Researcher: The target is a GNAT family acetyltransferase from Cyanophyceae, possibly just one domain of it.

Target sequence: MTSPYRQQPFRIRSAYQKDLTQIVVVLLSSFYPQAQATQWLYWIMRLGIKEDIKTRLKTPASQYACLVATAVDVTSAQSGKIVGTAEISQRPCEAWRLLPPKRAYISNLATEPAYRRQGVAQQLLHTSEKIAFNWGFHQVYLHVMADNSAARALYERAGYRQCGVDNPIMSSLGLRPERLLLSKKVF

Starting minibinder: MSPADRRRFRAALRTALEAAKADIEQRLADLYNNPDPGYSSEMVEETLIWLLEVVEEMLAALPD

This is the structural model for those sequences.
Amino acid sequence: MTSPYRQQPFRIRSAYQKDLTQIVVVLLSSFYPQAQATQWLYWIMRLGIKEDIKTRLKTPASQYACLVATAVDVTSAQSGKIVGTAEISQRPCEAWRLLPPKRAYISNLATEPAYRRQGVAQQLLHTSEKIAFNWGFHQVYLHVMADNSAARALYERAGYRQCGVDNPIMSSLGLRPERLLLSKKVF
Amino acid sequence: MSPADRRRFRAALRTALEAAKADIEQRLADLYNNPDPGYSSEMVEETLIWLLEVVEEMLAALPD
Repeated sequence: MTSPYRQQPFRIRSAYQKDLTQIVVVLLSSFYPQAQATQWLYWIMRLGIKEDIKTRLKTPASQYACLVATAVDVTSAQSGKIVGTAEISQRPCEAWRLLPPKRAYISNLATEPAYRRQGVAQQLLHTSEKIAFNWGFHQVYLHVMADNSAARALYERAGYRQCGVDNPIMSSLGLRPERLLLSKKVF
Repeated sequence: MSPADRRRFRAALRTALEAAKADIEQRLADLYNNPDPGYSSEMVEETLIWLLEVVEEMLAALPD
């Protein structure tokens, strides 16, 4: 008899070096959909980001993890495909402070467009929070753009609350709006 | 390469660098206006900002 319960269409695991190319594709998926956007910039971004993650993956697991969500589909050649990613690290994140302490910090959260709204981001956040707790942290931190109401709602539903404001003006564009620093207690 | 050939090549290179700058600026704008609530990639942003700085430095170094 088949179970009435369905398995989730994805699993979360730590990334390996062999995953680098797929992780980069997910990170860039919102800007370079399919072959219609193949450009020199995509190639350079893909190379640079891949080398950055490659270096980060050499960091001890006690200080850093790159997580991937992999597709689970028993009827598809897509099984095992990376459809989401996030990083949990230990870094200062209060840019307004002179000597900010290192905190458990979630970054580089991305989900393949076809897998959005299926709980991938929520599971990546949950797993990151468990890792931070295992490291000995009782709070995790992340940033969100102040004017991104949909992302703020997602994080608020996940239990994140604002604890600071960042106003980095970093480029010749000079136009990045406020970033909010959000935190969540983990137990 | 003749001086005239060098000037034509330099002009073409400047045009290509200006196009690269515009493309990077557009990608940063797309990142900041990304409607996906689950997307948050500081690595993509930081890479684009750094690459913009490199292109701007190359443009500034390119003689007229």

Modeller: Every structure and binding outcome here comes from prediction, and none from measurement.

Researcher: The first step is D to E at position 36, where the binder's loop forms a salt bridge with target R116. Would that be a gain or a loss for binding?

Modeller: A predicted loss, so D36 stays. Glutamate keeps the same salt bridge, and the contacts don't explain the drop.

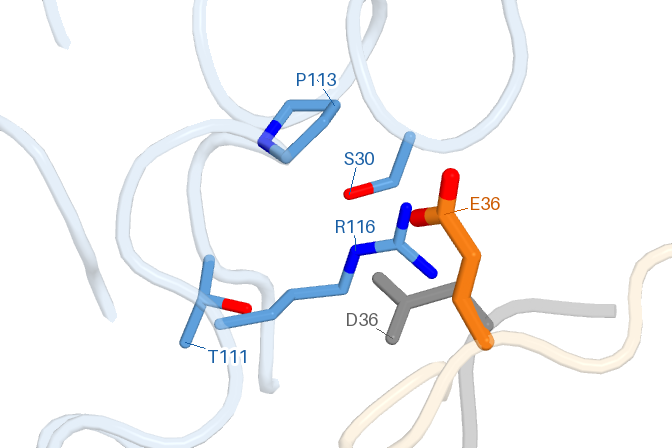
D to E at position 36 near target R116, with the old side chain gray, the new one orange and target residues blue. The close-ups each come from a single predicted structure, whose polar contacts are dashed; a bond that most other predictions lack is treated as absent in the text.

Researcher: A20, in the binder's first helix, rests against target W40. Would A to E at position 20 make the binder better?

Modeller: Probably not; it looks worse, and the variant can't be placed reliably. A longer, charged side chain may be unwelcome against that aromatic ring.

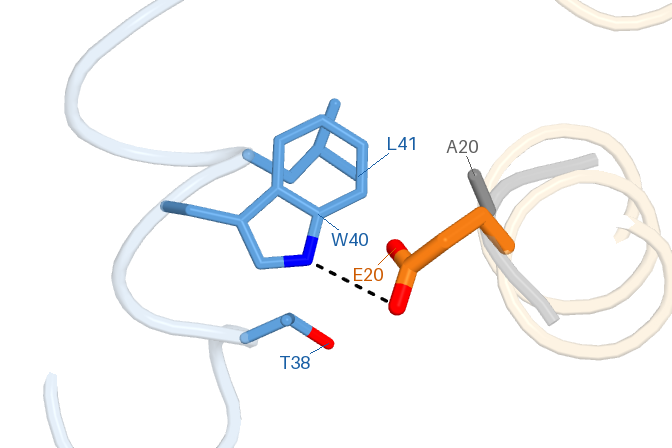
A to E at position 20, with target T38, W40 and L41.

Researcher: In the binder's loop, P37 meets target A150 and A151. Y39 touches target L27, F31 and A110 and hydrogen-bonds to L27's backbone, while S41 hydrogen-bonds to target N108. Before I order P to E at position 37, Y to P at position 39 and S to A at position 41 together, do they hurt binding?

Modeller: Yes, predicted binding suffers badly, and no trustworthy pose emerges. Moving a proline could reshape the loop, and two hydroxyls disappear, but I can't apportion the blame.

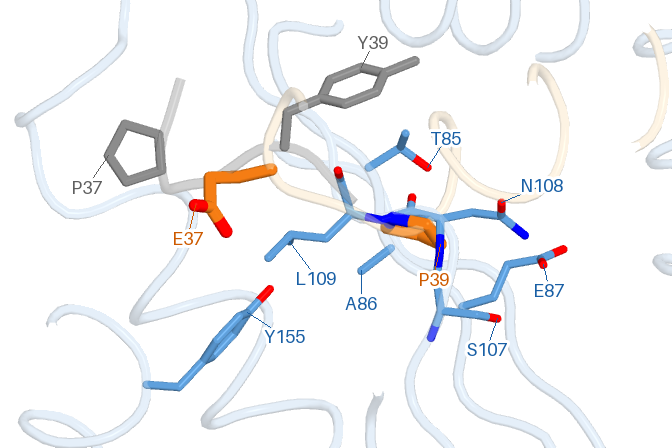
Y to P at position 39 and P to E at position 37, overlaid on the earlier pose near target S107, N108, L109 and Y155.

Researcher: Binder S40 makes backbone hydrogen bonds with the backbone of target N108 and L109. With S to V at position 40, which way would binding move?

Modeller: Downward, most likely, and the placement becomes uncertain. Valine has the same backbone groups, but its branched side chain may crowd such a close pairing.

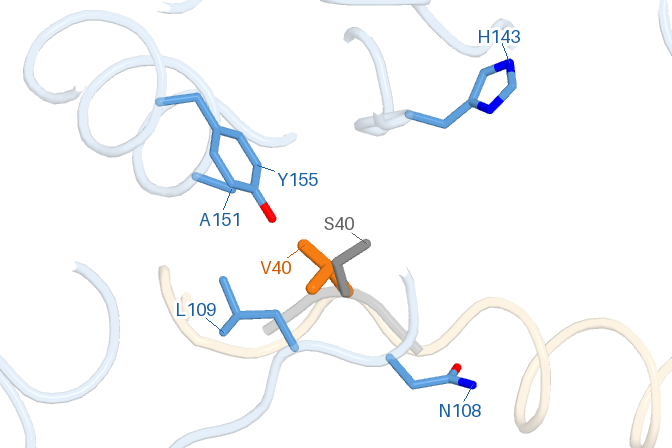
S to V at position 40, with target N108, L109 and H143.

Researcher: M43, in the binder's second helix, lies against target I49, D52, I53, R56 and N108, and its backbone hydrogen-bonds to N108. Does M to I at position 43 make the binder stick better?

Modeller: Yes, it improves predicted binding, and this becomes the working design. The contacts are unchanged, so they don't supply a reason. Perhaps the less flexible isoleucine fills the same space while giving up less freedom.

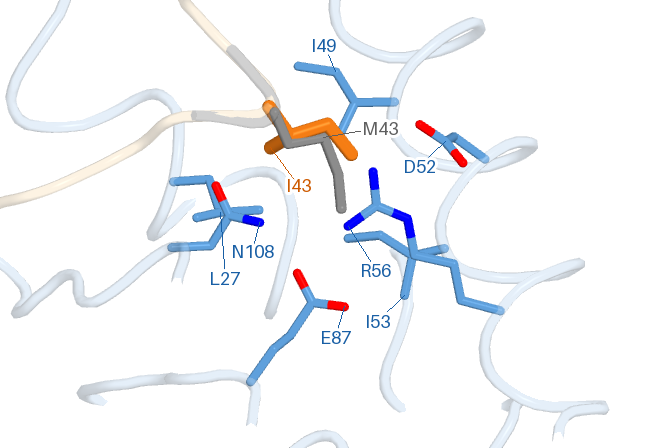
M to I at position 43, with target I49, D52, I53, R56 and N108.

Researcher: Binder D23 hydrogen-bonds to target T38 and touches L41. What does D to H at position 23 do to affinity?

Modeller: It leaves predicted affinity about the same, so D23 stays. Histidine lies against target W40 and L41 but drops the hydrogen bond, and binder I43 loses touch with target R56. The exchanges may cancel.

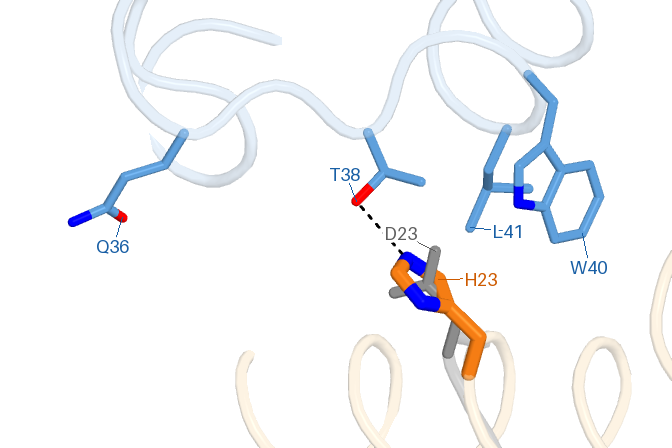
D to H at position 23, with target T38, W40 and L41.

Researcher: Binder I43 sits by target I49 and I53, and binder E45 forms a salt bridge with target R176. Would I to Q at position 43 with E to I at position 45 be a gain or a loss?

Modeller: A large predicted loss. Q43 hydrogen-bonds to target D52 and R56 but leaves I53, and I45 only grazes target M145. Binder E42 gains a salt bridge with target R179. The new polar contacts apparently can't replace the lost packing and R176 pairing, though either substitution could dominate.

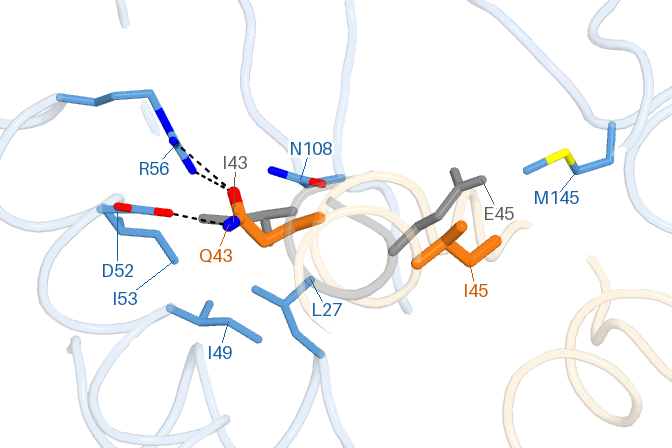
I to Q at position 43 and E to I at position 45, with target I49, D52, R56 and M145.

Researcher: Binder S41 now only brushes target L27, N108 and L109. Would S to A at position 41 alone make the binder better?

Modeller: Probably not; it looks far worse, with no dependable pose. Such light contacts don't account for that. The hydroxyl, which bonded to target N108 in the starting design, may help steady this version of the loop.

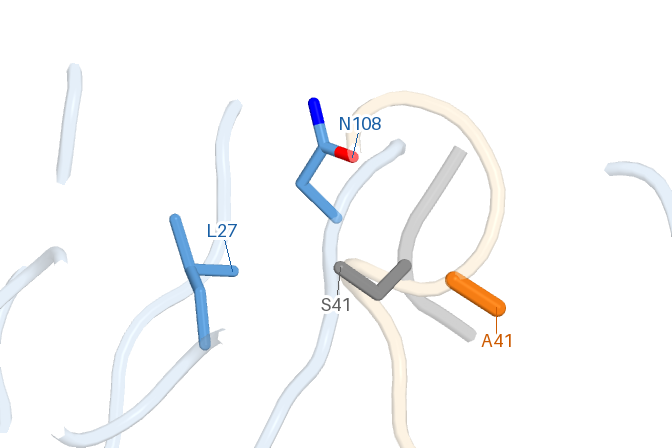
S to A at position 41, overlaid on the earlier pose with target L27 and N108.

Researcher: Binder E25 touches target L173. Before I order E to Q at position 25, does it hurt binding?

Modeller: No, it's predicted to be essentially neutral, and E25 stays. Glutamine holds no lasting contact, while binder R27 gains a hydrogen bond to target F31's backbone. The charge at 25 seems to matter little.

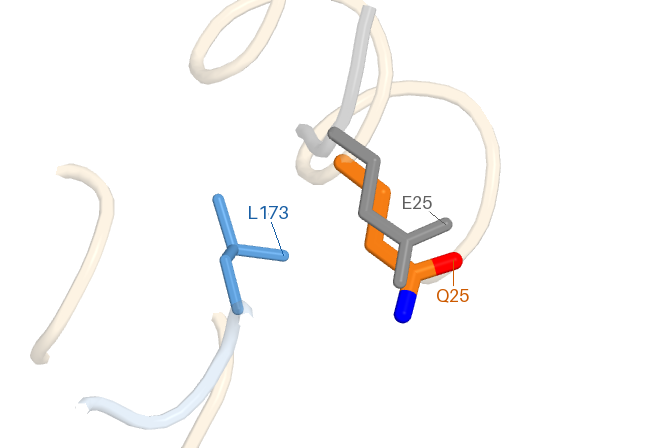
E to Q at position 25, with target L173.

Researcher: Binder R27 leans on target F31, and binder Y32 on target M145, R176 and P177. If the working design takes R to Q at position 27 and Y to W at position 32, where would binding go?

Modeller: Probably nowhere; it stays flat, and neither is kept. Q27 only skims target F31 and Y32, while W32 trades target M145 for L173. One aromatic ring may stand in for another there.

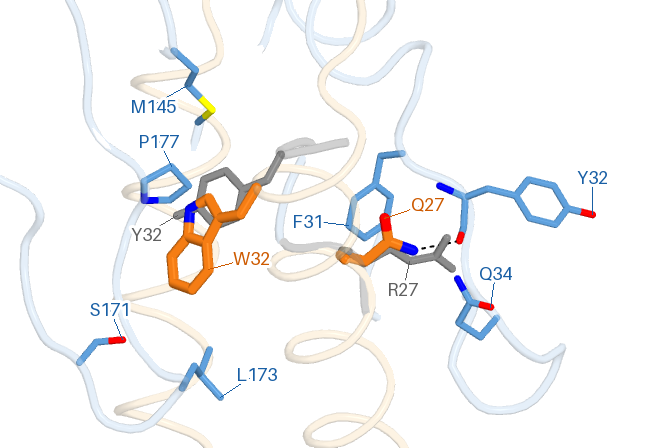
Y to W at position 32 and R to Q at position 27, with target F31, L173 and P177.

Researcher: Binder G38 is in faint contact with target L109, A121, A151, L154 and Y155, and binder S41 with target L27, N108 and L109. Does G to F at position 38 with S to A at position 41 make the binder stick better?

Modeller: Yes, predicted binding improves, and both enter the working design. F38 nestles among target L109, A121, Q122, L125, L154 and Y155, and binder P37 gains contact with target A151. A41 keeps serine's light contacts. Since that alanine alone fares badly, the likely benefit is the ring filling a mostly hydrophobic pocket that glycine leaves empty.

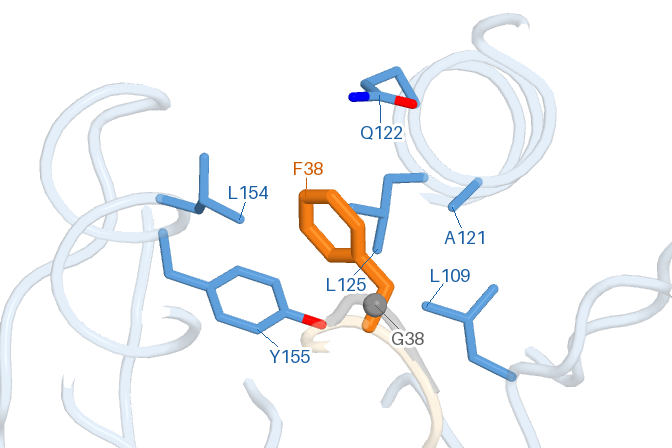
G to F at position 38, with target L109, A121, Q122, L125, L154 and Y155.

Researcher: Binder Y32 touches target M145 and P177, and F38 occupies that pocket. What do Y to V at position 32 and F to W at position 38 do to affinity?

Modeller: They reduce predicted affinity, so neither stays. V32 reaches only target P177, and W38 only L154. Valine may be too short and tryptophan too large, but their effects aren't separated.

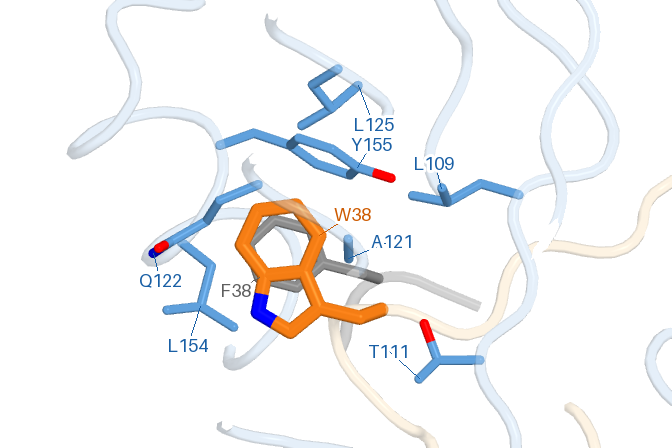
F to W at position 38, with target L109, L125, L154 and Y155.

Researcher: Binder L31 has no stable partner at this point, and binder L48 touches target M45. Would L to A at position 31 with L to H at position 48 be a gain or a loss?

Modeller: A predicted loss, despite new contacts. A31 meets target F31, and H48 adds target F31 and a hydrogen bond to target Y32. The binder's loop also gains contacts with target N148 and T111, but loses packing against R116, L154 and L109. That rearrangement, or a polar ring beside hydrophobic residues, could be the cost.

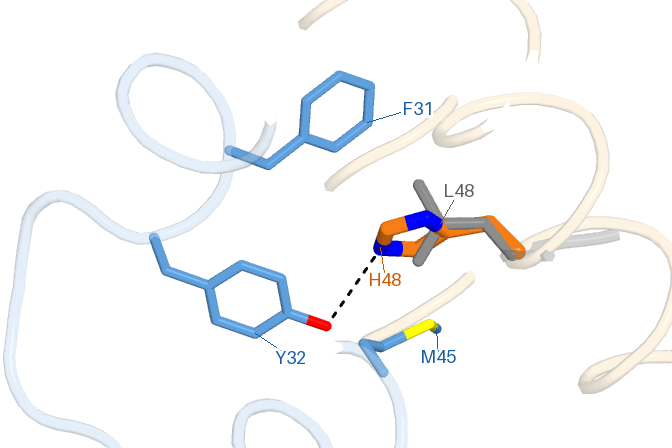
L to H at position 48, with target F31, Y32 and M45.

Researcher: Binder A16 has no regular target contact, Y32 meets target M145 and P177, and V44 meets target L27 and L28. Would A to I at position 16, Y to I at position 32 and V to W at position 44 make the binder better?

Modeller: Probably not; it looks far worse, and no convincing complex forms. I suspect tryptophan overfills valine's space, though the other substitutions could contribute.

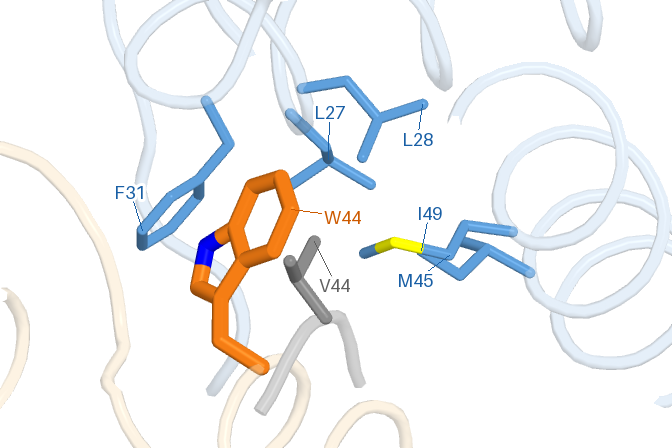
V to W at position 44, with target L27, L28, F31, M45 and I49.

Researcher: Binder I43 still lies against target I49, D52, I53 and N108. Before I order I to Y at position 43, does it hurt binding?

Modeller: Yes, predicted binding drops sharply, and the pose is unreliable. A site that accepts methionine and isoleucine probably lacks room for a broad, rigid ring.

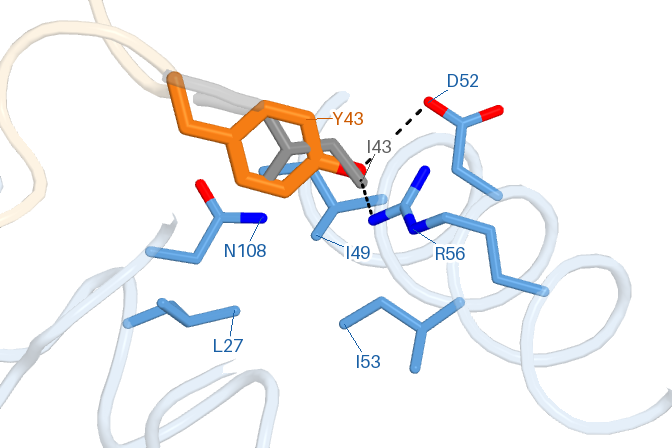
I to Y at position 43, with target I49, D52, I53 and R56.

Researcher: Binder E42 touches target S107 and hydrogen-bonds with N108, while binder L48 meets target M45. With E to K at position 42 and L to F at position 48, which way would binding move?

Modeller: Downward, most likely, so both are dropped. K42 keeps one hydrogen bond to target N108 but brings positive charge near target R91 and R179. F48 adds contact with target F31. Repulsion is the plausible cause, although lysine isn't tried alone.

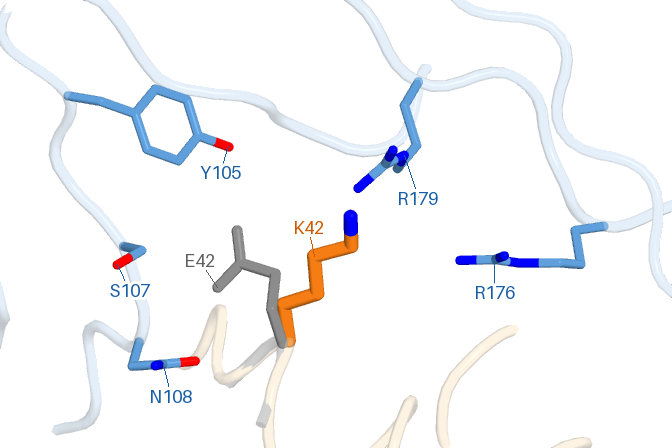
E to K at position 42, with target S107, N108 and R179.

Researcher: Binder L31 lacks a steady partner, F38 fills its pocket, and T47 touches target M45 and I49. Do L to Y at position 31, F to G at position 38 and T to I at position 47 make the binder stick better?

Modeller: No, predicted binding stays roughly where it is, and the working design stands. The pocket empties, but binder G38 and A41 make backbone hydrogen bonds with target T111 and L109. Y31 reaches target F31, and I47 adds target G48. These gains may offset the missing ring and a few other lost contacts, so F38 looks useful without being indispensable.

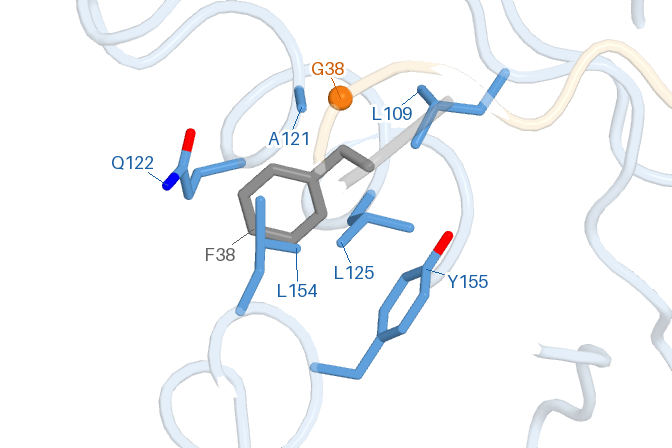
F to G at position 38, with target L109, A121, L154 and Y155.

Researcher: Binder D23 hydrogen-bonds to target T38 and touches L41, R27 grazes target F31, Y32 and T38, and D30 has no consistent contact. What do D to H at position 23, R to F at position 27 and D to R at position 30 do to affinity?

Modeller: They raise predicted affinity, and all are kept. H23 touches target A37 and T38 and hydrogen-bonds to W40. F27 settles against target F31, T38 and L41, and R30 also meets F31. Binder N34 gains a hydrogen bond to target S30, while binder E42 trades some contact with target S107 and N108 for salt bridges with R91 and R179. Better coverage of the hydrophobic surface may explain the gain. H23 alone is neutral in an earlier background, and no single substitution can take the credit.

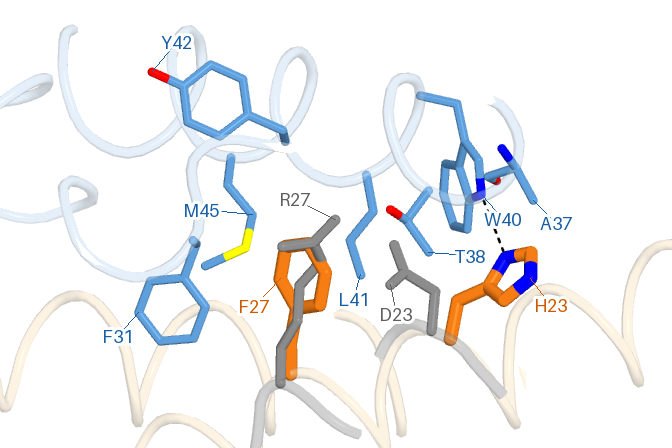
R to F at position 27 and D to H at position 23, with target F31, T38, W40 and L41.

Researcher: Which design comes out best overall?

Modeller: That one, carrying H23, F27, R30, F38, A41 and I43. It is predicted to bind far better than the start, with a confidently modelled interface.

Its sequence: MSPADRRRFRAALRTALEAAKAHIEQFLARLYNNPDPFYSAEIVEETLIWLLEVVEEMLAALPD

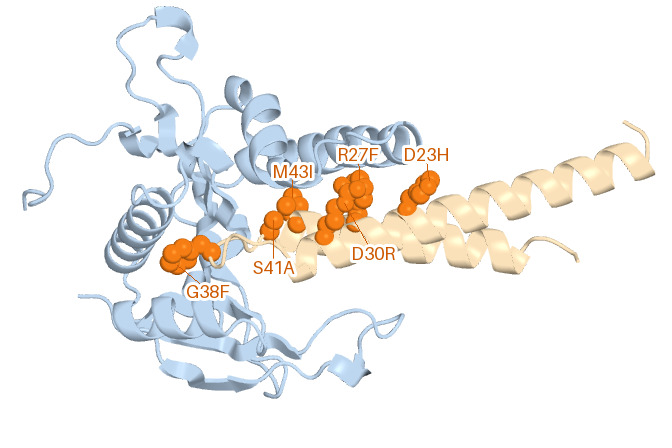
The whole final complex, with the target pale blue, the binder pale orange and side chains that differ from the start as orange spheres.

Researcher: What does this target want from a binder?

Modeller: The predictions favor a closely fitted loop between two helices that cover hydrophobic surface. In the binder's loop, that means D36 paired with target R116, phenylalanine at 38 in the pocket around target L109 and Y155, and a small serine at 40 pairing its backbone with target N108 and L109. P37 and Y39 seem worth preserving, and A41 is favored only in the company of other changes, notably F38.

The second helix does best with isoleucine at 43 and compact hydrophobics at 44 and 48, facing the target's L28, M45, I49 and I53. Glutamates at 42 and 45 complement the target's arginines. In the first helix, the predictions favor alanine at 20, an aromatic at 32, and H23, F27 and R30 together along target F31, T38 and W40.

They argue against glutamate at 20 or 36, valine at 40 and tyrosine at 43. Tryptophan at 38 or 44, glutamine at 43 and positive charge at 42 also look unfavorable, though that evidence comes only from combined substitutions.